# Reading a nanobody interface on a DUF3888 protein

The target is a DUF3888 domain-containing protein from Paenibacillus lycopersici, possibly just one domain of it.

Target sequence: MLLLLLLPHMEHELAKGYADVLKSPPMLYPYYVDVVNTERLNGFRGFSLRIVLDAVPTVGPHIAVGEDKFTFDISPIADVKLVRYEHVKGPDPSSFPPNYKDLLK

Starting nanobody (VHH): QVQLQESGGGLVQAGGSLRLSCAASGRDRMILAYGWFRQAPGKEREFVAAIPRRGSRTKYVDSVKGRFTISRDNSKNTVYLEMNSLKPEDTAVYYCGAAKIDGDLYIPPSEVQYWGQGTQVTVSS

Here is the predicted structure of the unmutated complex.
Amino acid sequence: MLLLLLLPHMEHELAKGYADVLKSPPMLYPYYVDVVNTERLNGFRGFSLRIVLDAVPTVGPHIAVGEDKFTFDISPIADVKLVRYEHVKGPDPSSFPPNYKDLLK
Amino acid sequence: QVQLQESGGGLVQAGGSLRLSCAASGRDRMILAYGWFRQAPGKEREFVAAIPRRGSRTKYVDSVKGRFTISRDNSKNTVYLEMNSLKPEDTAVYYCGAAKIDGDLYIPPSEVQYWGQGTQVTVSS
């Protein structure tokens, strides 16, 4: 449920972050997203939720292109704020599946 | 980086069973699938079976369907190959491989990112 609220925000950042290296924006599937941490924050309108996500975006037939971490704050009324986006790694053209290298710029 | 270590090989009579284990250590979040491969003397390494990191799909080469079962235990970072009804034609060095693609789960050896060292399986007639 909560991940469905966050996916559009994550995909927006990934489309920007990968624009120079991929011919098309990567896809993000919920089963390749892990919740690394959750934290309750006392906020102005009650408490907020801070959630840290570790995601593996893919292209084509589920080919991993990277690892990216996201930190979101979510208000009690479901306002979503991206606190931090970290591109951890990838893609590495030299280790990319040979039959699919045409998916890279 | 990921390191893969196979175990469980050995000598067995035709019709017998063996269970291979592939222990993964290290970390690479981009690995989406694991597979078993084998190489008989004088032949190229061939795909045997694959399982994705997530989900319940599996894929087998036709010659082992119904006899071999691939599985995983994520709590132990271990992938297994349960081999039943073994035949002399199954004799080979068996390798575990890890790949950045889960596609249709057929993984050619050229798409494997990390290999184990191999374990010998010998099936006597």

The target's site combines strand residues, including acidic Asp34, Asp54 and Glu67, with loops carrying Tyr31 and Tyr32, Pro61 through Gly66, and Ser95 through Tyr100. Numbering is sequential along each chain, not an antibody scheme.

Nothing here is measured in a lab: structures and outcomes alike are computed. Each mutant carries substitutions in the nanobody and is compared with the baseline, the best design so far.

## Across the three binding loops

What happens with arginine 27 to leucine plus leucine 32 to phenylalanine? In CDR1, Arg27 forms salt bridges with target Asp54 and Glu67, while Leu32 packs against target Tyr32 and Ala64.

Prediction: Affinity decreases. Phe32 reaches additional target residues, Val56, Thr58 and His62, but Leu27 has no steady partner. Lost charge pairing or crowding by the ring could be responsible.

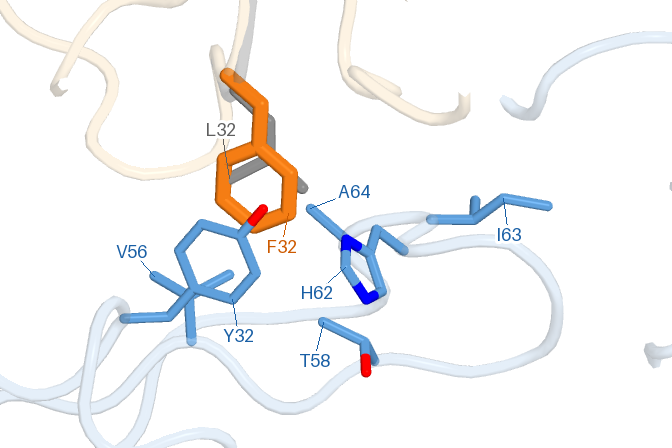
Leucine 32 to phenylalanine near target Tyr32, His62 and Ala64, with the old side chain gray, the new one orange and target residues blue. Throughout, dashed lines are the polar contacts of just the one model drawn; the discussion ignores those that don't recur across predictions.

How does arginine 54 to lysine fare? This CDR2 arginine pairs with target Asp34 and hydrogen-bonds to the backbone of target Tyr31.

Prediction: The substitution is neutral. Lysine keeps the salt bridge without the hydrogen bond, suggesting that bond matters little.

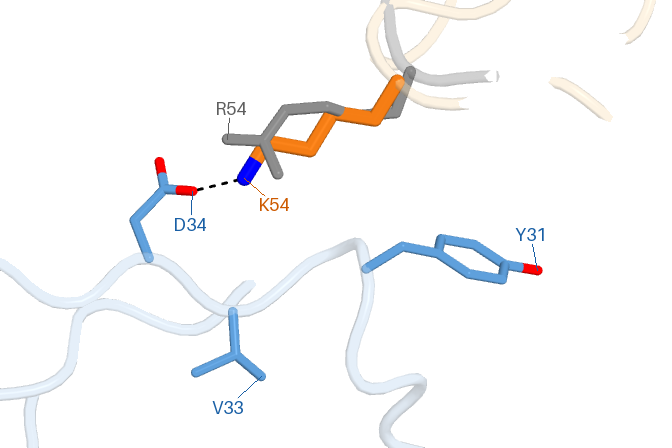
Arginine 54 to lysine near target Tyr31 and Asp34.

What about aspartate 102 to alanine, in CDR3? Asp102 hydrogen-bonds to target Tyr32 and His62, packs against His62, and also binds it backbone to backbone.

Prediction: Binding improves, and Ala102 joins the baseline. Only the backbone bond remains. The carboxylate's contacts may not have repaid the cost of shedding its water.

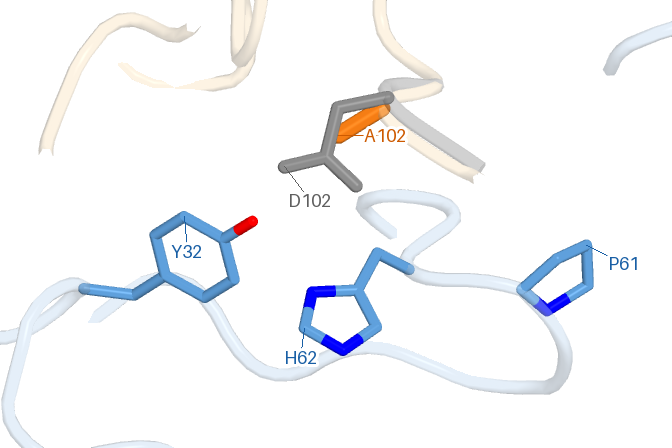
Aspartate 102 to alanine near target Tyr32 and His62.

## CDR1 and the surrounding contacts

What does leucine 32 to isoleucine do? Leu32 rests against target Tyr32 and Ala64.

Prediction: The loss is large. Ile32 touches target Tyr32, Val56 and His62 but leaves Ala64, and CDR3 loses contacts with target Ser95 and Tyr100. Branching nearer the backbone probably changes how the loops sit.

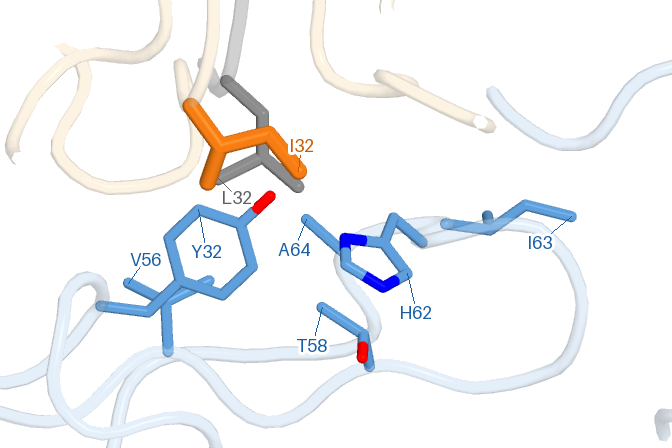
Leucine 32 to isoleucine near target Tyr32, Val56, His62 and Ala64.

Suppose arginine 29 to glutamine accompanies leucine 32 to isoleucine? Arg29 bridges to target Asp34, Asp54 and Glu67, and Leu32 contacts target Tyr32 and Ala64.

Prediction: Affinity falls sharply. Gln29 hydrogen-bonds to target Asp34 but cannot form salt bridges, and the same CDR3 contacts disappear. Ile32 alone gives a large predicted loss, so glutamine's share is unclear.

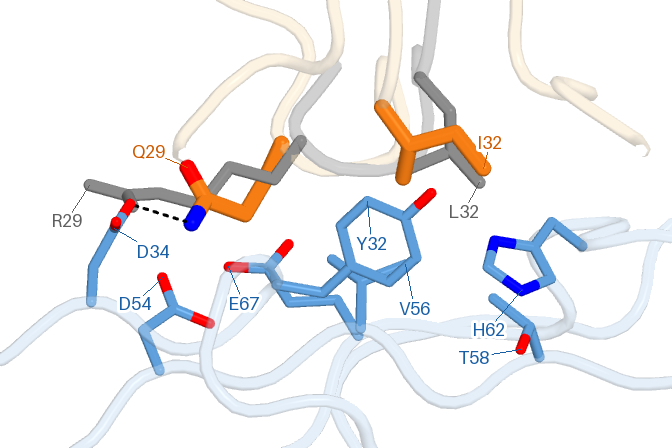
Arginine 29 to glutamine and leucine 32 to isoleucine near target Tyr32, Asp34, Asp54 and Glu67.

What follows from arginine 54 to tyrosine with serine 110 to aspartate? Arg54 packs against target Tyr31 and pairs with Asp34, while Ser110 in CDR3 grazes target Pro98.

Prediction: The effect is positive, and both enter the baseline. Tyr54 packs against target Tyr32, Asp110 meets target Pro98, and the nanobody's Arg29 gains contacts with target Val56 and the Tyr32 backbone. Better packing may outweigh the lost salt bridge, though neither substitution is isolated.

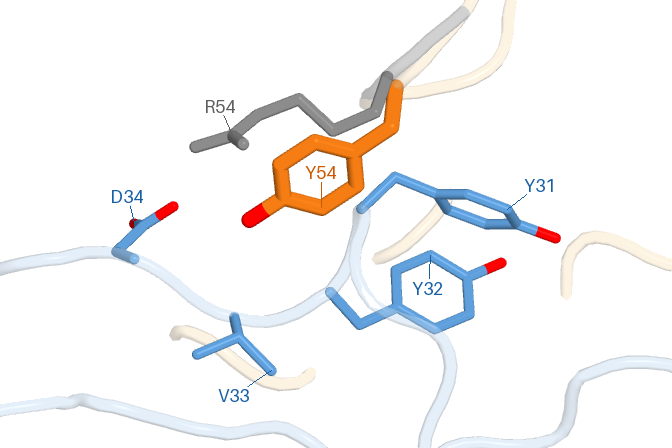
Arginine 54 to tyrosine near target Tyr31, Tyr32 and Asp34.

How about arginine 29 to lysine with leucine 32 to isoleucine? Arg29 now bridges to target Asp34 and Asp54, bonds to the Tyr32 and Asp54 backbones, and packs against Val56 and Glu67. Leu32 still meets target Tyr32 and Ala64.

Prediction: Binding is strongly impaired. Lys29 keeps both salt bridges but neither backbone bond, and Ile32 leaves target Ala64. Isoleucine could again explain the loss.

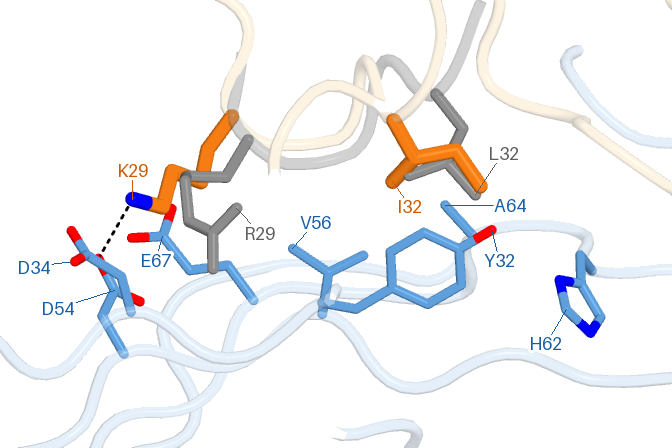
Arginine 29 to lysine and leucine 32 to isoleucine near target Tyr32, Asp34, Asp54 and Ala64.

## The acidic patch and the Pro61 loop

What comes of arginine 27 to histidine plus isoleucine 101 to tyrosine? In this baseline Arg27 only brushes target Asp54 and Lys89, while Ile101 in CDR3 packs against target Ile63, Pro97 and Tyr100.

Prediction: The pair is deleterious. His27 has no steady contact, and Tyr101 trades target Tyr100 for Pro61. The ring may fit poorly, or the charge at 27 may be missed.

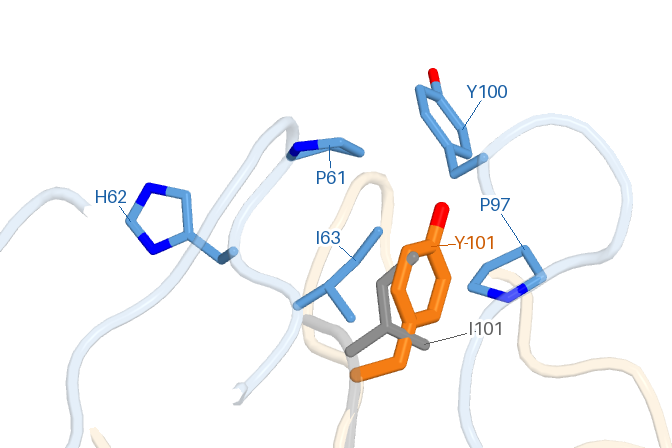
Isoleucine 101 to tyrosine near target Pro61, Ile63, Pro97 and Tyr100.

What if aspartate 28 to alanine comes with arginine 29 to tyrosine? Asp28 pairs with target Lys89, and Arg29 with target Asp34 and Asp54.

Prediction: The loss is severe, and the mutant cannot be placed reliably on the target. Removing two neighbouring, complementary charges is a plausible cause.

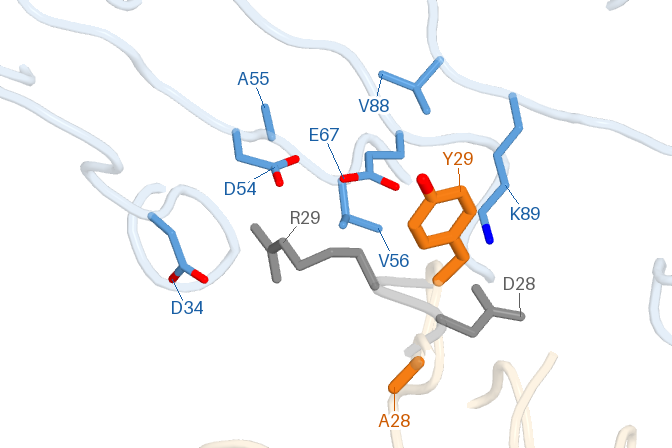
Aspartate 28 to alanine and arginine 29 to tyrosine, laid onto the earlier design's pose near target Asp34, Asp54 and Lys89.

How do leucine 32 to proline and glycine 103 to aspartate fare together? Leu32 touches target Tyr32 and Ala64, while Gly103 in CDR3 bonds backbone to backbone with target Pro61.

Prediction: Affinity drops steeply, with no dependable binding geometry. Proline restricts the backbone and replacing glycine removes flexibility, so either loop might be distorted.

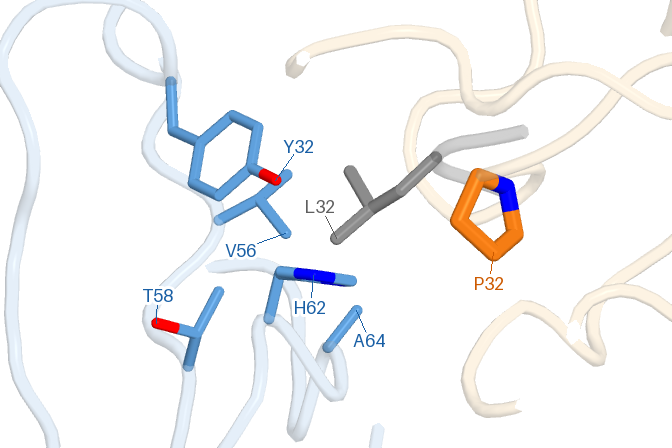
Leucine 32 to proline near target Tyr32, His62 and Ala64.

What about leucine 32 to aspartate with isoleucine 101 to leucine? Leu32 packs against target Tyr32 and Ala64, and Ile101 against target Ile63, Pro97 and Tyr100.

Prediction: The effect is strongly negative, and the arrangement of the complex is uncertain. A charge on a largely nonpolar patch makes Asp32 the likelier cause.

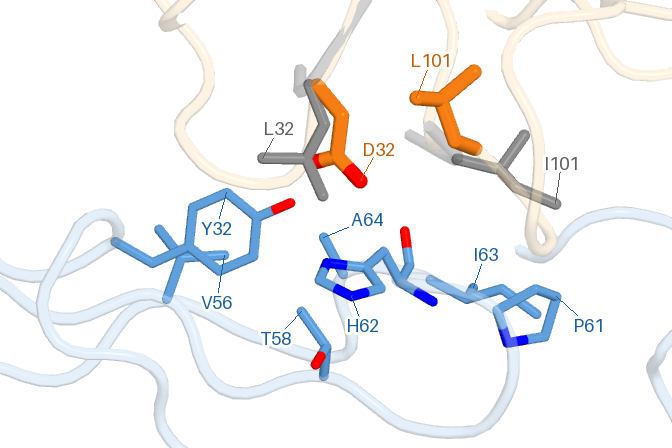
Leucine 32 to aspartate and isoleucine 101 to leucine, laid onto the earlier design's pose near target Tyr32, Ile63 and Ala64.

## CDR3 and its neighbours

What results from lysine 100 to serine plus isoleucine 101 to valine? Lys100 hydrogen-bonds to target Ser95 and, backbone to backbone, to Ala64. Ile101 lies against target Ile63, Pro97 and Tyr100.

Prediction: Affinity is about unchanged. Ser100 keeps the backbone bond, and Val101 still touches target Ile63 and Pro97. The contacts with target Ser95 and Tyr100 appear dispensable here.

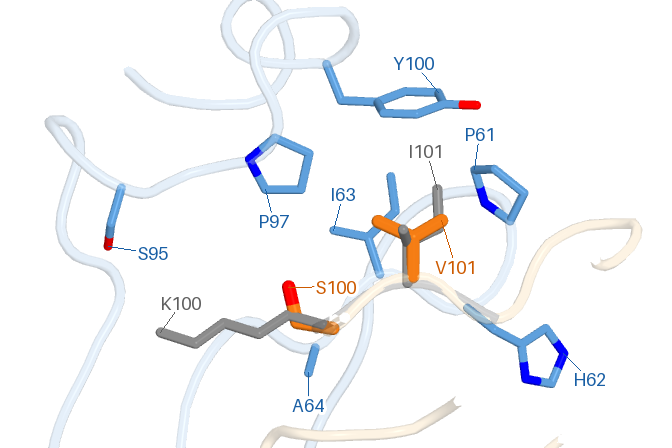
Lysine 100 to serine and isoleucine 101 to valine near target Ile63, Ala64, Ser95 and Pro97.

What does glycine 103 to asparagine do alone? Gly103 makes a backbone hydrogen bond with target Pro61.

Prediction: Binding is impaired. Asn103 packs against target Pro61 but loses the bond, and the nanobody's Ile101 leaves target Pro97. The bond may need a backbone shape that glycine adopts most easily.

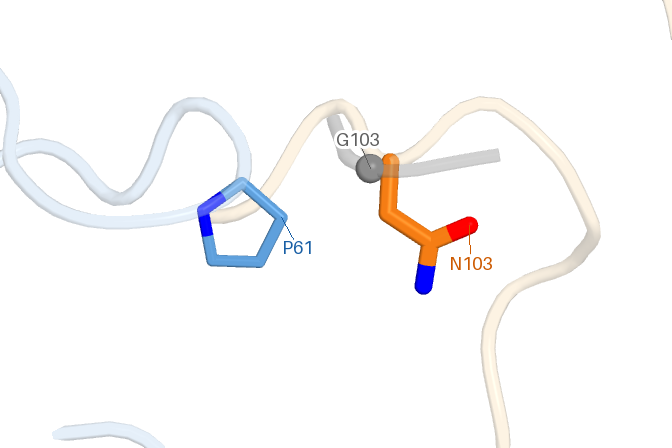
Glycine 103 to asparagine beside target Pro61.

What happens with arginine 29 to lysine, lysine 100 to histidine and isoleucine 101 to leucine? The original residues engage, respectively, the target's acidic patch, its Ala64 and Ser95, and its Ile63, Pro97 and Tyr100.

Prediction: The combination is neutral. Lys29 pairs with target Asp34, His100 keeps the backbone bond, and Leu101 packs against target Ile63 and Tyr100. That Lys29 and Leu101 are tolerated here points to position 32 in their earlier pairings.

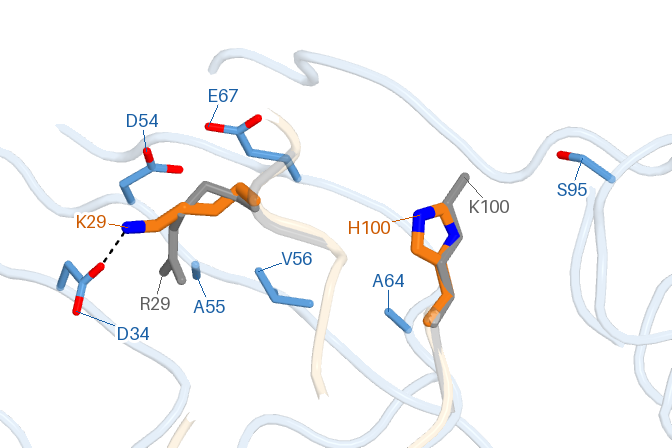
Arginine 29 to lysine and lysine 100 to histidine near target Asp34, Asp54, Ala64 and Ser95.

How does CDR3 respond to lysine 100 to tyrosine, aspartate 104 to tyrosine and proline 108 to arginine? Lys100 bonds to target Ala64 and Ser95, while the other two have no steady partners.

Prediction: Affinity increases, and all three enter the baseline. The new Tyr100 keeps the bond to target Ala64, Tyr104 makes no steady contact, and Arg108 grazes target Asn99. These contacts do not explain the gain.

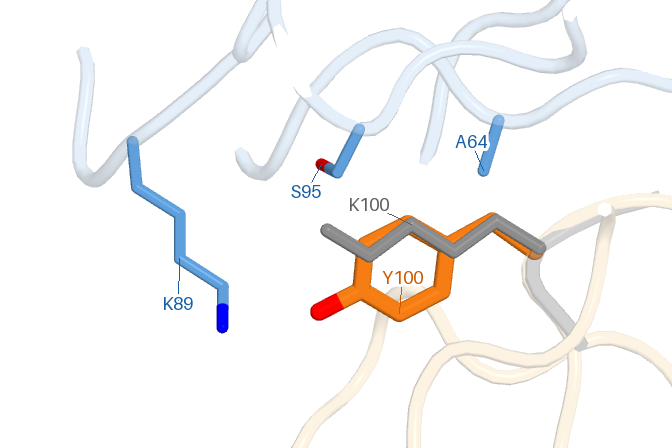
Lysine 100 to tyrosine near target Ala64, Lys89 and Ser95.

What of leucine 32 to isoleucine with glycine 103 to serine? Leu32 meets target Tyr32 and Ala64, and Gly103 bonds to target Pro61.

Prediction: The result is a loss. Ile32 keeps both partners and adds target His62, but Ser103 merely brushes target Pro61. Isoleucine's shape and the missing backbone bond may both contribute.

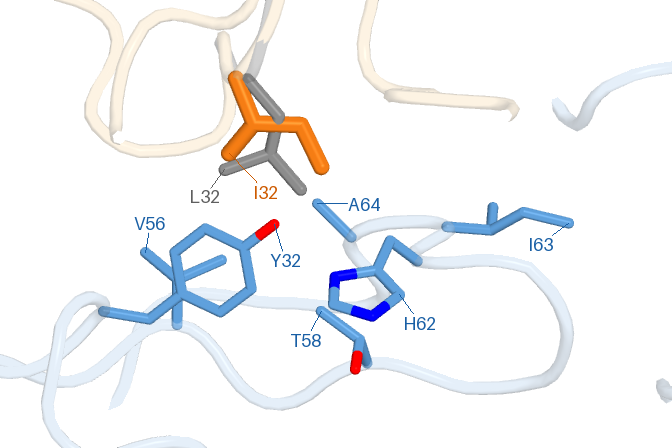
Leucine 32 to isoleucine near target Tyr32, His62 and Ala64.

What does tyrosine 100 to valine change? The nanobody's Tyr100 bonds through its backbone to target Ala64.

Prediction: The effect is neutral. Val100 keeps that bond and adds packing against target Pro97. The ring therefore seems unnecessary for the earlier gain.

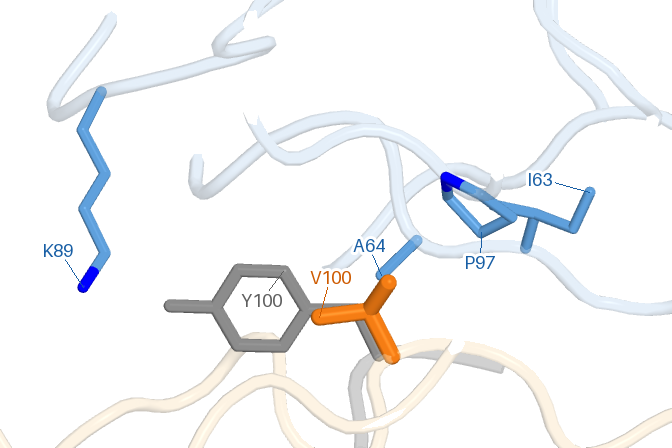
Tyrosine 100 to valine near target Ala64 and Pro97.

## CDR1 along the target's strands

What follows from arginine 27 to tyrosine, arginine 29 to glycine and tyrosine 100 to phenylalanine? Arg27 bridges to target Asp54 and Glu67, Arg29 to target Asp34 and Asp54, and the nanobody's Tyr100 bonds to target Ala64.

Prediction: Affinity decreases. Phe100 retains the backbone bond, but Tyr27 and Gly29 only skim the target. The missing salt bridges are the likely reason.

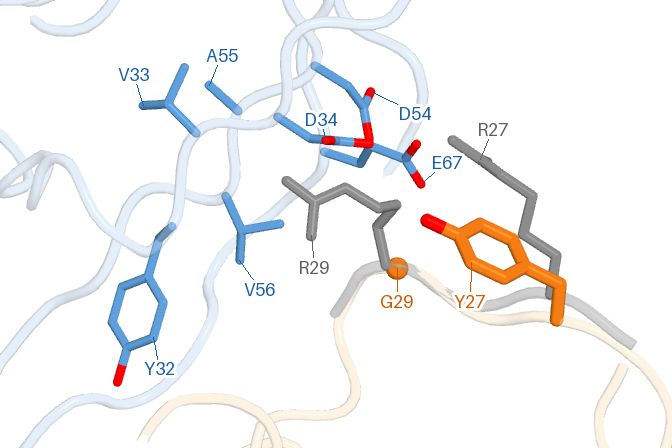
Arginine 27 to tyrosine and arginine 29 to glycine near target Asp34, Asp54 and Glu67.

How do arginine 29 to histidine, methionine 30 to tyrosine and isoleucine 101 to valine fare? Arg29 engages the acidic patch, Met30 lies across target Ala64, Val65, Gly66 and Lys89, and Ile101 touches target Ile63 and Tyr100.

Prediction: The mutant is highly deleterious and has no trustworthy placement. Val101 was tolerated earlier, so lost charge at 29 or added bulk at 30 seems more likely responsible.

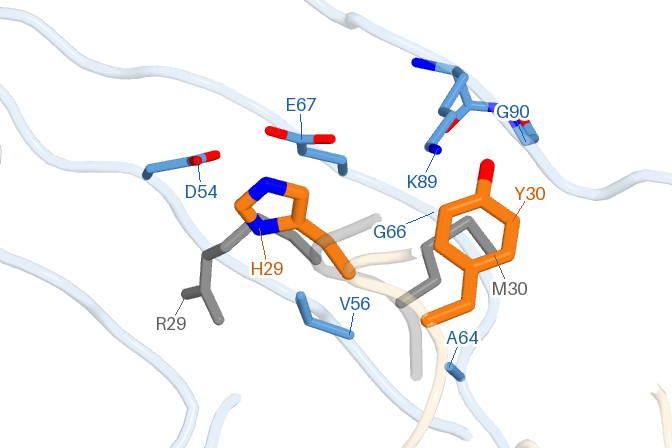
Arginine 29 to histidine and methionine 30 to tyrosine near target Asp54, Ala64, Gly66 and Glu67.

## What this target wants

The best design carries Tyr54, Tyr100, Ala102, Tyr104, Arg108 and Asp110. It is predicted to bind far better than the start, with a confidently modelled interface.

Final sequence: QVQLQESGGGLVQAGGSLRLSCAASGRDRMILAYGWFRQAPGKEREFVAAIPRYGSRTKYVDSVKGRFTISRDNSKNTVYLEMNSLKPEDTAVYYCGAAYIAGYLYIRPDEVQYWGQGTQVTVSS

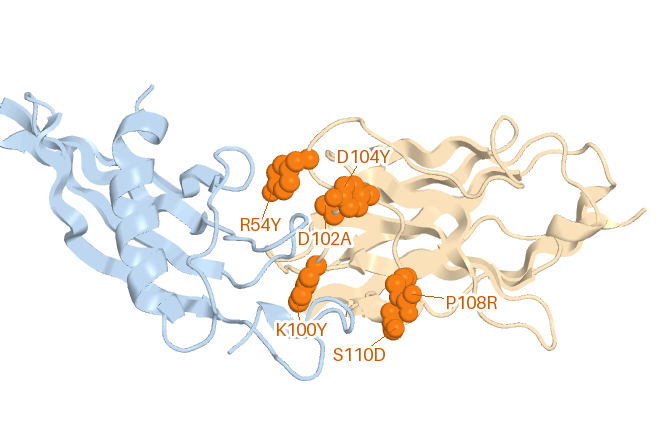
The whole final complex, with the target pale blue, the nanobody pale orange and side chains that differ from the start as orange spheres.

In CDR1, the predictions favor positive residues at 27 and 29 facing target Asp34, Asp54 and Glu67, with lysine tolerated at 29 in one combination. They also favor keeping Asp28 opposite target Lys89 and Met30 along target Ala64 to Gly66, although none of these four is changed alone. Leucine is preferred at 32, where even isoleucine gives a large predicted loss.

In CDR3, they favor preserving the backbone bonds from positions 100, 102 and 103 to target Ala64, His62 and Pro61. Position 100 accepts varied side chains, 101 suits an aliphatic one against target Ile63, 102 prefers alanine to aspartate, and 103 prefers glycine. Tyr54 against target Tyr32 and Asp110 against target Pro98 are favored as a pair, while Tyr104 and Arg108 are supported only as part of a group.

The changes to avoid, on these predictions, are stripping CDR1 of its charges, replacing Leu32, and giving position 103 a side chain.